# Reshaping a minibinder against a DUF309 protein

Our target was a DUF309 domain-containing protein from Acaryochloridaceae.

Target sequence: MDELPPAFWQGVEEFNQGQYYACHDTLEALWMEATDPPKSLYQGFLQVAVACYHLGNKNWQGAVILLGEGIGRLQSYEPEFAGLDIETFVDVSANLLECLQKHGPEQVAIFSQLVLPAHQQSESASQDVSLMNRLTLLPKITTVE

Starting binder sequence: RRRRRRRSREERRRELLSQIRLLADLIYADLQASDYDDEEEYRKLMAKIEKKIERFRARLTEEERAIFDREGRPLLEAGIEREIEERRRRRQ

Computed backbone of the complex, before any changes:
Amino acid sequence: MDELPPAFWQGVEEFNQGQYYACHDTLEALWMEATDPPKSLYQGFLQVAVACYHLGNKNWQGAVILLGEGIGRLQSYEPEFAGLDIETFVDVSANLLECLQKHGPEQVAIFSQLVLPAHQQSESASQDVSLMNRLTLLPKITTVE
Amino acid sequence: RRRRRRRSREERRRELLSQIRLLADLIYADLQASDYDDEEEYRKLMAKIEKKIERFRARLTEEERAIFDREGRPLLEAGIEREIEERRRRRQ
């Protein structure tokens, strides 16, 4: 089985840097051309990336729907696939989804801060500490040790 | 073998609908990210979206294409029109 292509790892870097729109472009190109087994993997990560992008735009419903679909898609690759730690990514994504659902769409503005660059969020010193703690809610695409 | 193909047909339809839904969300992301007040930018965005739809359709099987043309593409086009109109109303 061939390794995942260089473009996938570019998408991983973009995702982990919070560049979700760029990540979506990168993974979309892969998804369009792929067949399984990697096509559904790309789709799952792509759905979570777009969900995070929607969250940044305060689109609670889009974020919740795509998180759920992406999680469901990625569960088939648990716990590991091609050196990727799928179990951790799914667990963190599911926790984020649960938090969004628990707090509802009225609190989406608070959660939208999670996906913005930290320097754009620091108009208040007390909120800087709160935002740093909340960054642990965001999934990251990591490799198994 | 024939039983596997029948289950694959049902599973393929469900998978196609899932992929069409994703395509709709990707297009919506493009609309949200784009500033298309300018006529040239609007044309570029519509061309990008149309190219994306055609690339998706081109890789479908004949059966999947029929489903896409009947059910998928009209929903995508209606969603695009709705988003553009809603954005124009917001600016008035």

Every structure and every shift in binding here came from computation, not measurement.

## Round 1: R21K, A29S and D30I

We began on the binder's first helix. R21 formed a salt bridge with target E69, A29 rested against target Y53, and D30 hydrogen-bonded to target Y21.

The predicted interaction lost a great deal of strength against the starting design, which remained our reference, the best design so far. The variant could not be placed reliably on the target, so we had no new contacts to explain the loss.

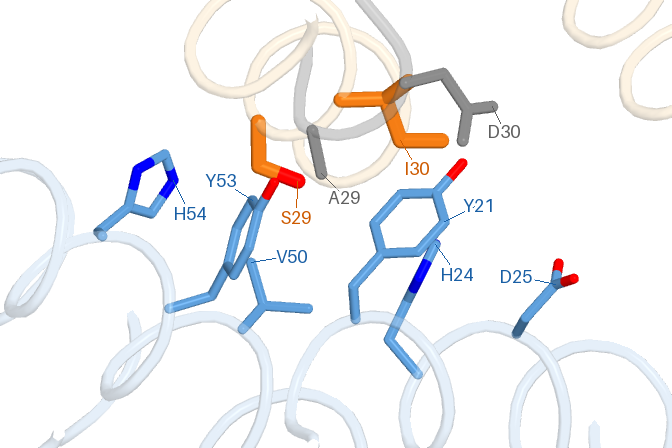
A29S and D30I near target Y21, D25 and Y53, with old side chains in gray, new ones in orange and target residues in blue. Here and below, any dashes link polar atoms that lie close in one sampled model; the description keeps to bonds found in a majority of the models.

## Round 2: D30Q, K52R and F56L

Here binder D30, the partner of target Y21, changed along with two residues on the second helix. K52 paired with target E28, and F56 lay against target W31 and M32.

Modelled engagement of the target waned sharply, and we kept the reference. No dependable binding geometry emerged. Each replacement looked chemically modest, but together they may have disturbed a close fit.

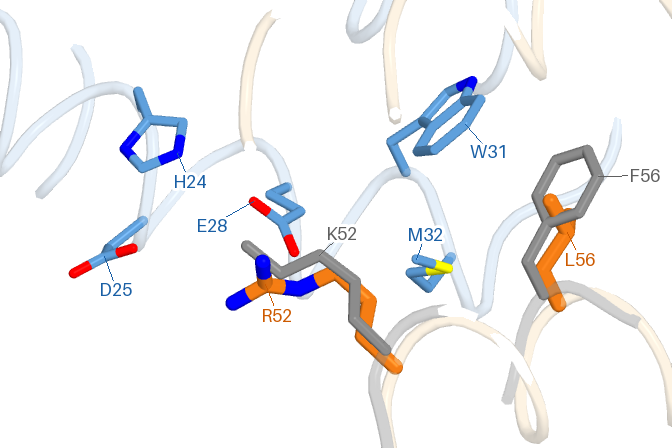
K52R and F56L, overlaid on the reference pose, near target E28, W31 and M32.

## Round 3: Q32N

Binder Q32, on the first helix, only grazed target Y53 and N57. Asparagine kept its amide on a shorter arm.

Predicted binding moved in neither direction, so the reference stood. N32 did form a hydrogen bond to target Y53, a reminder that an extra contact need not bring a net gain.

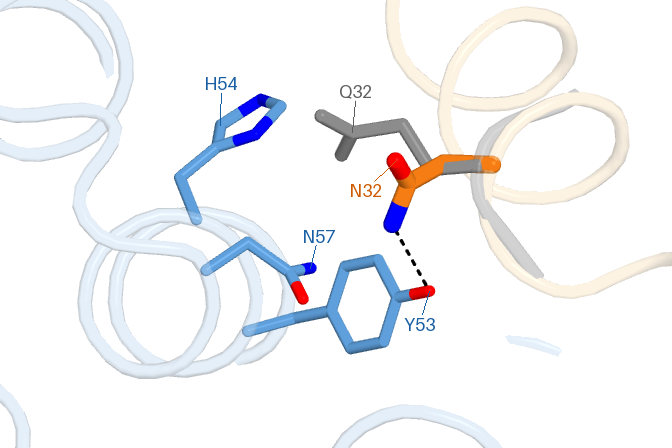
Q32N beside target Y53, H54 and N57.

## Round 4: Q19F, K48I and F56H

On the binder's first helix, Q19 leaned on target W31. On the second, K48 hydrogen-bonded to target Y21, and F56 covered target W31 and M32.

The model suggested that these replacements left affinity far lower than before, and we dropped them. With no trustworthy complex and three simultaneous changes, we could not assign the blame.

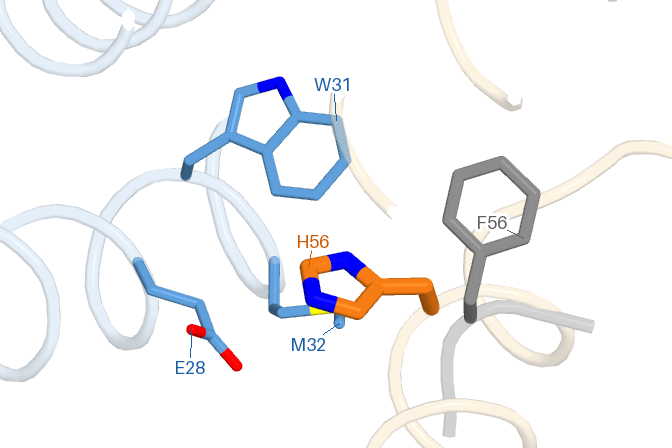
F56H, overlaid on the reference pose, near target E28, W31 and M32.

## Round 5: Q19L

Next, binder Q19 changed alone, putting a hydrophobic leucine where glutamine had met target W31.

The computed interaction lost strength against the reference, so glutamine stayed. L19 only brushed target W31 and Q43, and nearby binder L22 lost its contact with target L46. The branched side chain probably fitted this spot less well, despite the tryptophan next door.

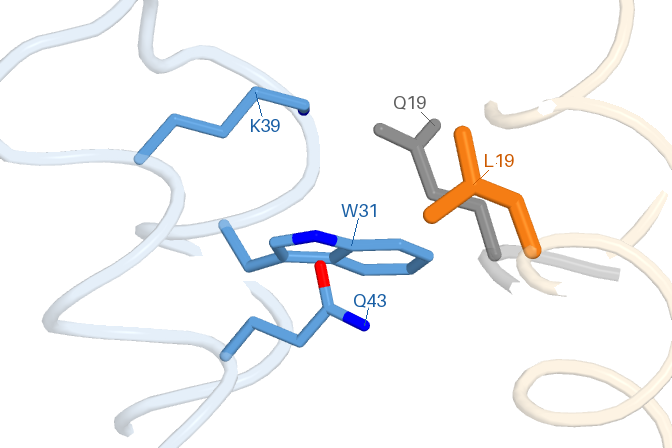
Q19L among target W31, K39 and Q43.

## Round 6: A33H

Binder A33, toward the end of the first helix, touched target Y21. Histidine replaced its methyl side chain with a larger one carrying a polar ring.

Predicted engagement intensified, and this variant became the reference. H33 kept the contact with Y21 and also packed against target Y53, hydrogen-bonding to it through both backbone and side chain. Reaching both tyrosines was the likely advantage.

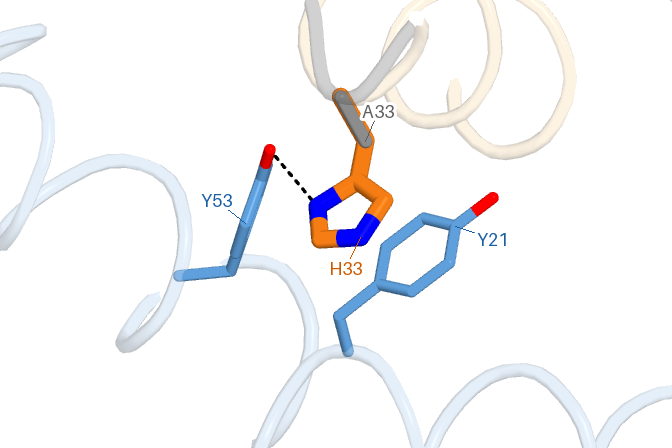
A33H with target Y21 and Y53.

## Round 7: R59N, I80A and R82A

Binder R59, on the second helix, made a salt bridge with target E33 and hydrogen bonds to the target backbone at M32 and E33. Binder I80 and R82, on the third helix, had no lasting contact with the target.

On balance, predicted binding stayed about level, and we kept the reference. N59 retained only the backbone bond to M32, and neither alanine engaged the target. Binder K52 and R55 gained packing against target M32, perhaps offsetting the lost salt bridge.

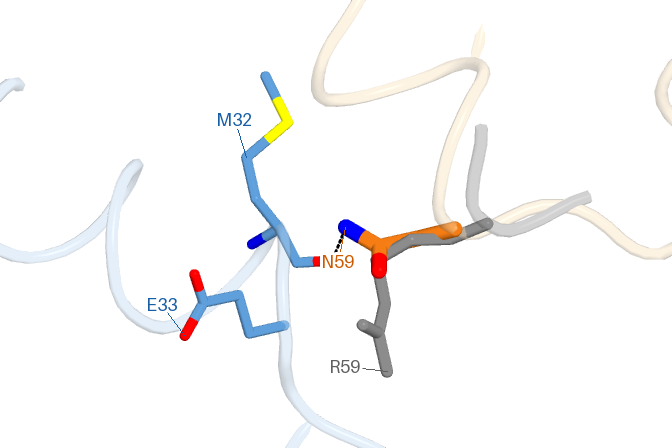
R59N beside target M32 and E33.

## Round 8: L22S, H33N and F56Y

Binder L22 nestled among target W31, Q43, L46 and Q47. Binder H33 spanned target Y21 and Y53, while F56 sat on target W31 and M32.

The model put affinity far lower than before, and the reference held. No convincing bound arrangement appeared. Losing so well surrounded a leucine was a plausible cause, although this round did not isolate it.

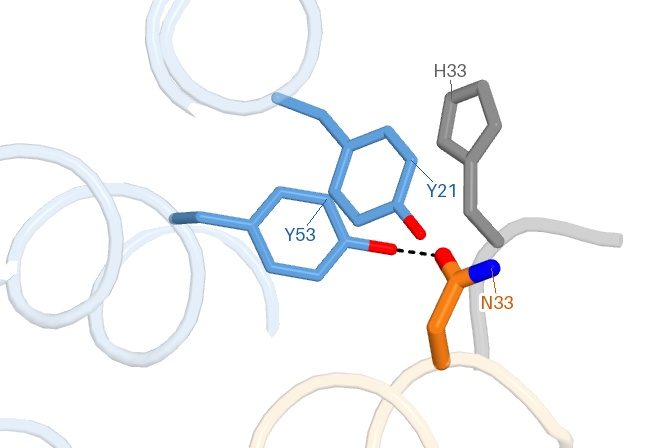
H33N near target Y21 and Y53.

## Round 9: H33D

Now only binder H33 changed, trading the ring that met target Y21 and Y53 for a short, negatively charged side chain.

The predicted interaction weakened relative to the reference, so we retained histidine. D33 still touched Y21 and kept the hydrogen bonds to Y53, but no longer packed against Y53. That suggested the ring's packing mattered, though the added charge may also have cost something.

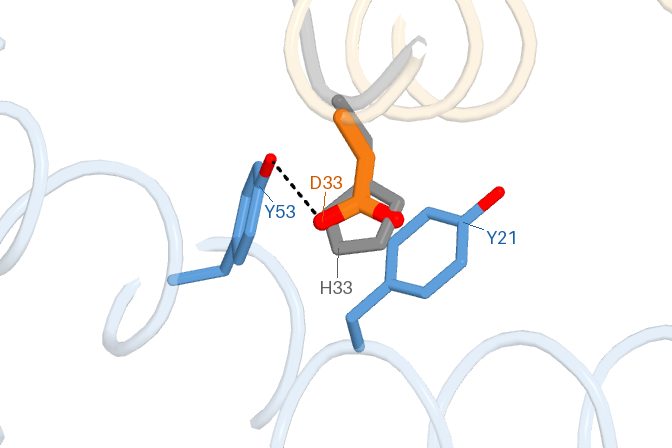
D33 in place of binder H33, beside target Y21 and Y53.

## Round 10: R4F, D25S and L26S

Binder R4 sat in a loop with no steady target partner. In the first helix, binder D25 touched target L66 but lay near the like charge of target E69, and binder L26 pressed against target H24, E28, W31 and L46.

Modelled engagement intensified, and all three replacements entered the reference. S25 hydrogen-bonded to target H54, and S26 to target H24 and E28, while F4 found no stable contact. Binder A29 gained packing on target Y21, although S18 lost its hydrogen bond to target R73, and R59 its salt bridge to target E33. Relieving repulsion and satisfying polar groups probably helped, but we could not separate the contributions.

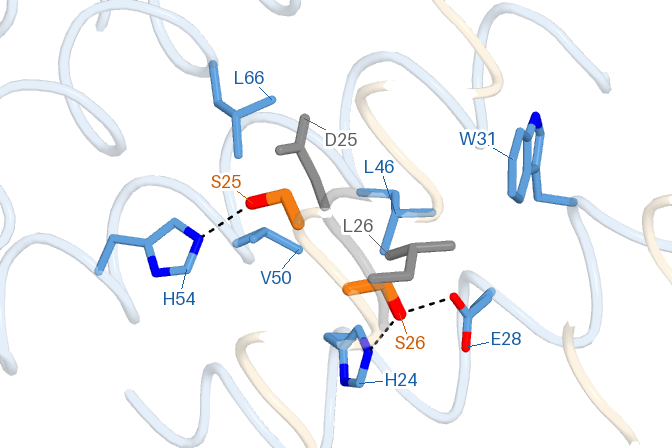
D25S and L26S near target H24, E28, W31, H54 and L66.

## Round 11: S18A

By now binder S18, on the first helix, only skimmed target Q43, Q47, E69 and R73. Alanine removed its hydroxyl.

Computed binding showed no clear movement, and the reference was unchanged. A18 made just a glancing contact with target R73, so the hydroxyl apparently contributed little here.

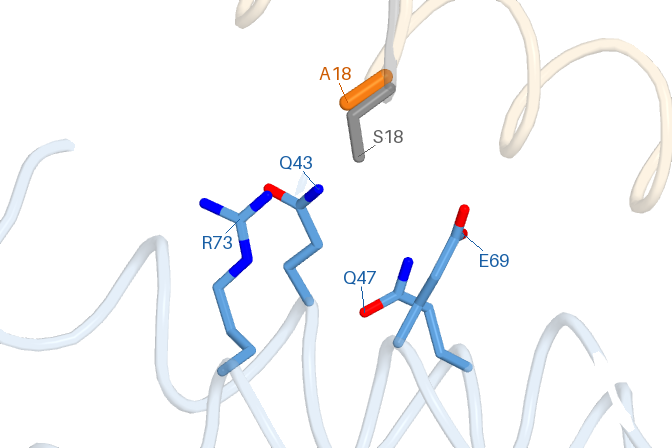
S18A near target Q43, Q47, E69 and R73.

## Round 12: Q19I

We returned to binder Q19, still resting on target W31, this time with isoleucine.

The model suggested lower affinity than before, and we kept glutamine. I19 did pack against W31, but binder F56 lost its own contact with that ring. As with leucine, a branched hydrophobic residue here seemed to unsettle the neighbouring packing.

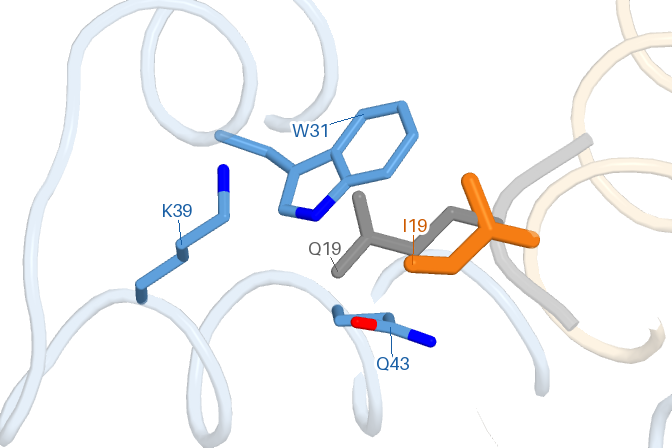
Q19I among target W31, K39 and Q43.

## Round 13: Y28L, A29Y and R59K

Binder Y28 lightly touched target H54 and N59, and binder A29 tucked against target Y21 and Y53. Binder R59 hydrogen-bonded to the target backbone at M32 and A34.

The predicted interaction was far weaker than that of the reference, which we retained. L28 had no steady contact, Y29 met target Y21, H24 and Y53, and K59 paired with target E33. Binder S18 and Q19 gained hydrogen bonds, but binder D30 and K48 lost theirs to target Y21, and H33 lost its backbone bond to target Y53. The bulky Y29 may have disrupted that network.

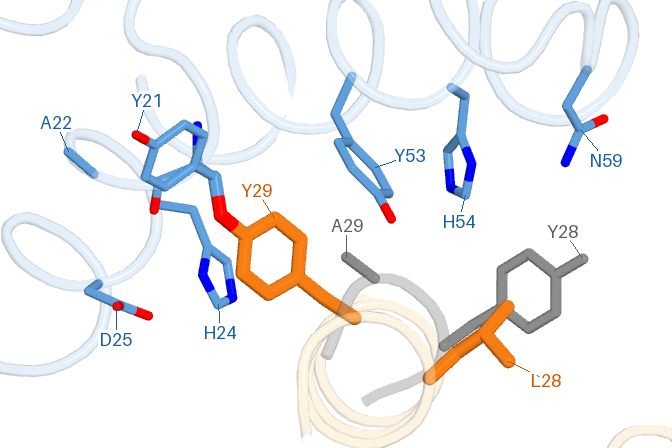
A29Y and Y28L near target Y21, H24, Y53, H54 and N59.

## Round 14: S25D, S26L and H33A

These replacements restored three starting residues while leaving binder F4 in place. S25 had been bonded to target H54, S26 to target H24 and E28, and H33 had bridged target Y21 and Y53.

Predicted engagement waned, so the reference stood. Binder D25 again lay near target E69, L26 regained its old packing, and A33 reached only target Y21. Binder S18 and R59 recovered their earlier bonds, while K48 lost a salt bridge to target D25. F4 alone therefore seemed unable to account for our gains.

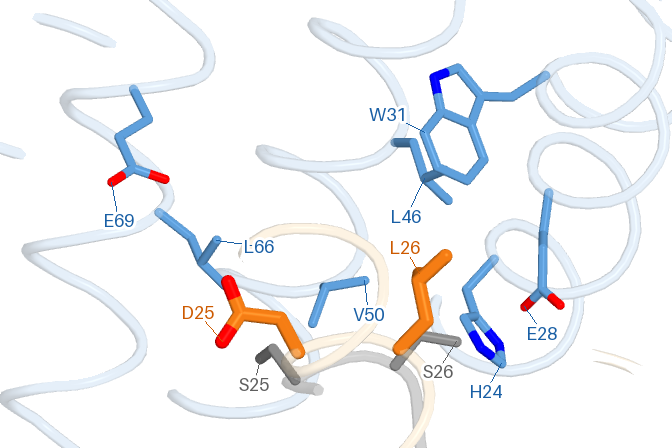
S25D and S26L near target H24, E28, W31, L66 and E69.

## Round 15: R21V, S26H and K52R

Binder R21 and K52 formed salt bridges with target E69 and E28, respectively. Binder S26 hydrogen-bonded to target H24 and E28.

The direction for predicted binding was steeply downward, and we carried nothing forward. The variant found no reliable placement. A lost charge pair or crowding at binder position 26 could have contributed, but both remained guesses.

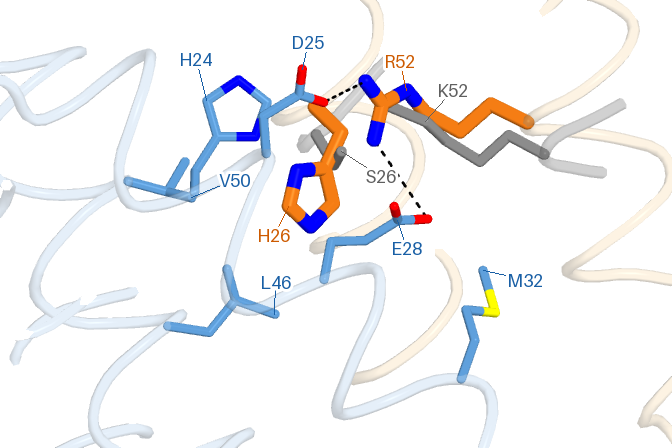
S26H and K52R near target H24, D25, E28 and M32.

## Round 16: A29Y

Here tyrosine alone replaced binder A29, whose methyl group sat against target Y21 and Y53.

The model left affinity far below the reference and gave no dependable complex, so alanine stayed. Because this replacement was sufficient for a large loss, it supported our suspicion from round 13 that the site had little room for a ring.

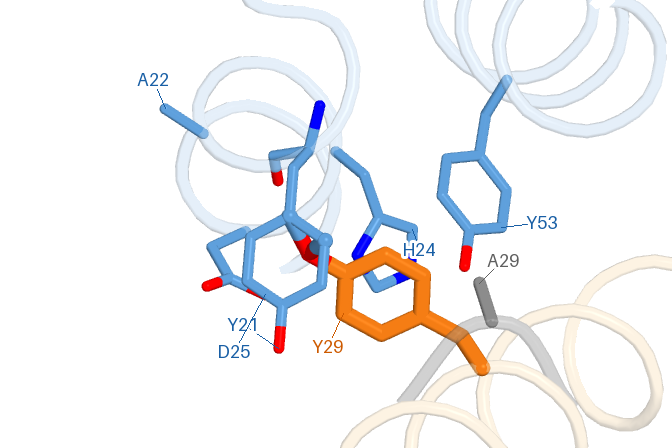
A29Y near target Y21, H24 and Y53.

## Round 17: Y28V, Q32N and L45I

Binder Y28 skirted target H54 and N59, and binder Q32 grazed target Y53 and N57. L45, on the binder's second helix, had no persistent target contact.

The predicted interaction gained strength, and this variant became the reference. V28 packed against target H54, N32 remained marginal, and I45 stayed out of contact. Binder R59 also regained its salt bridge with target E33. Q32N had been neutral on an earlier design, so a snugger fit by valine was a reasonable explanation, though never tested alone.

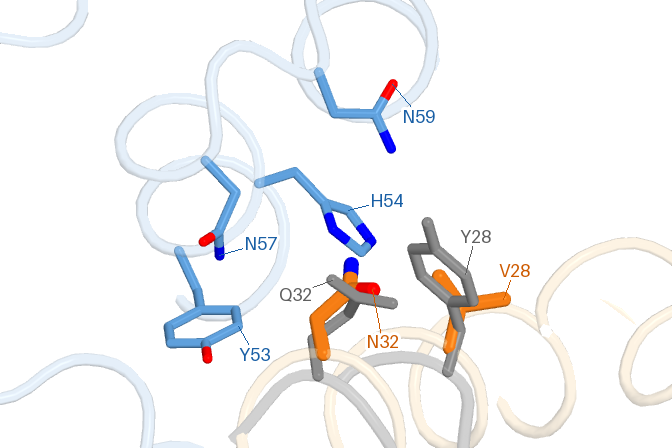
Y28V and Q32N near target Y53, H54, N57 and N59.

## Round 18: F56M

Binder F56 lay across target W31 and M32. Methionine exchanged its ring for a flexible hydrophobic chain.

Modelled engagement persisted essentially unchanged, and we kept phenylalanine. M56 packed against the same target residues, suggesting that this patch did not strictly require an aromatic partner.

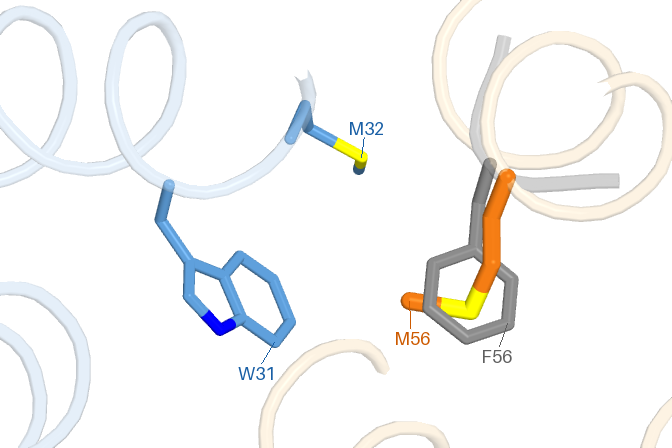
F56M against target W31 and M32.

## The resulting design

The best design overall came from round 17. It carried R4F, D25S, L26S, Y28V, Q32N, A33H and L45I, and was predicted to bind far better than the start, with a confidently modelled interface. In that complex binder F4 touched target D36, although its contribution was never isolated.

Final binder sequence: RRRFRRRSREERRRELLSQIRLLASSIVADLNHSDYDDEEEYRKIMAKIEKKIERFRARLTEEERAIFDREGRPLLEAGIEREIEERRRRRQ

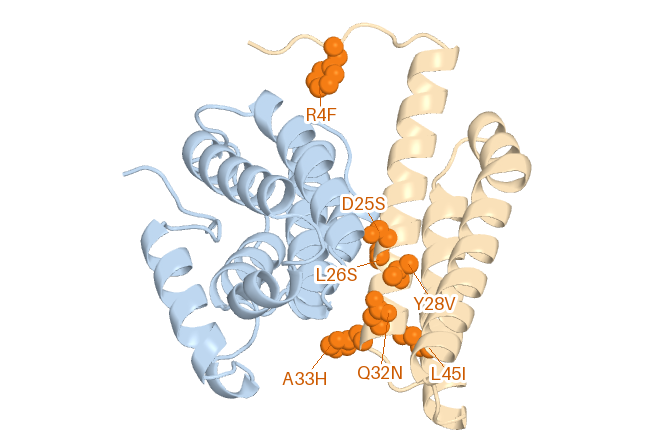
The whole final complex, with the target in pale blue, the binder in pale orange and side chains that differ from the start as orange spheres.

## What this target asked of a binder

The predictions favored a first helix that matched the target patch by patch. Around target Y21 and Y53, they preferred a small alanine at binder position 29 and a histidine at 33, able both to pack and to hydrogen-bond. Facing target H24, E28 and H54, they favored small polar serines at binder positions 25 and 26 and a compact valine at 28, though these arrived in combinations.

Around target W31, the favored design kept hydrophobic L22, glutamine at 19 and a sizeable nonpolar residue at 56, where phenylalanine and methionine served about equally. Binder R21, K48, K52, R55 and R59 offered positive charges to the target's acidic residues, while binder E15 paired with target R73. Binder positions 18, 32 and 59 appeared more forgiving.

The predictions argued against tyrosine at binder position 29, leucine or isoleucine at 19, and aspartate at 33. They also disfavored every combination that replaced binder R21, L22, D30, K48 or K52, without singling out a cause. Above all, they favored judging a replacement by the whole interface, since a new contact could come at the expense of its neighbours.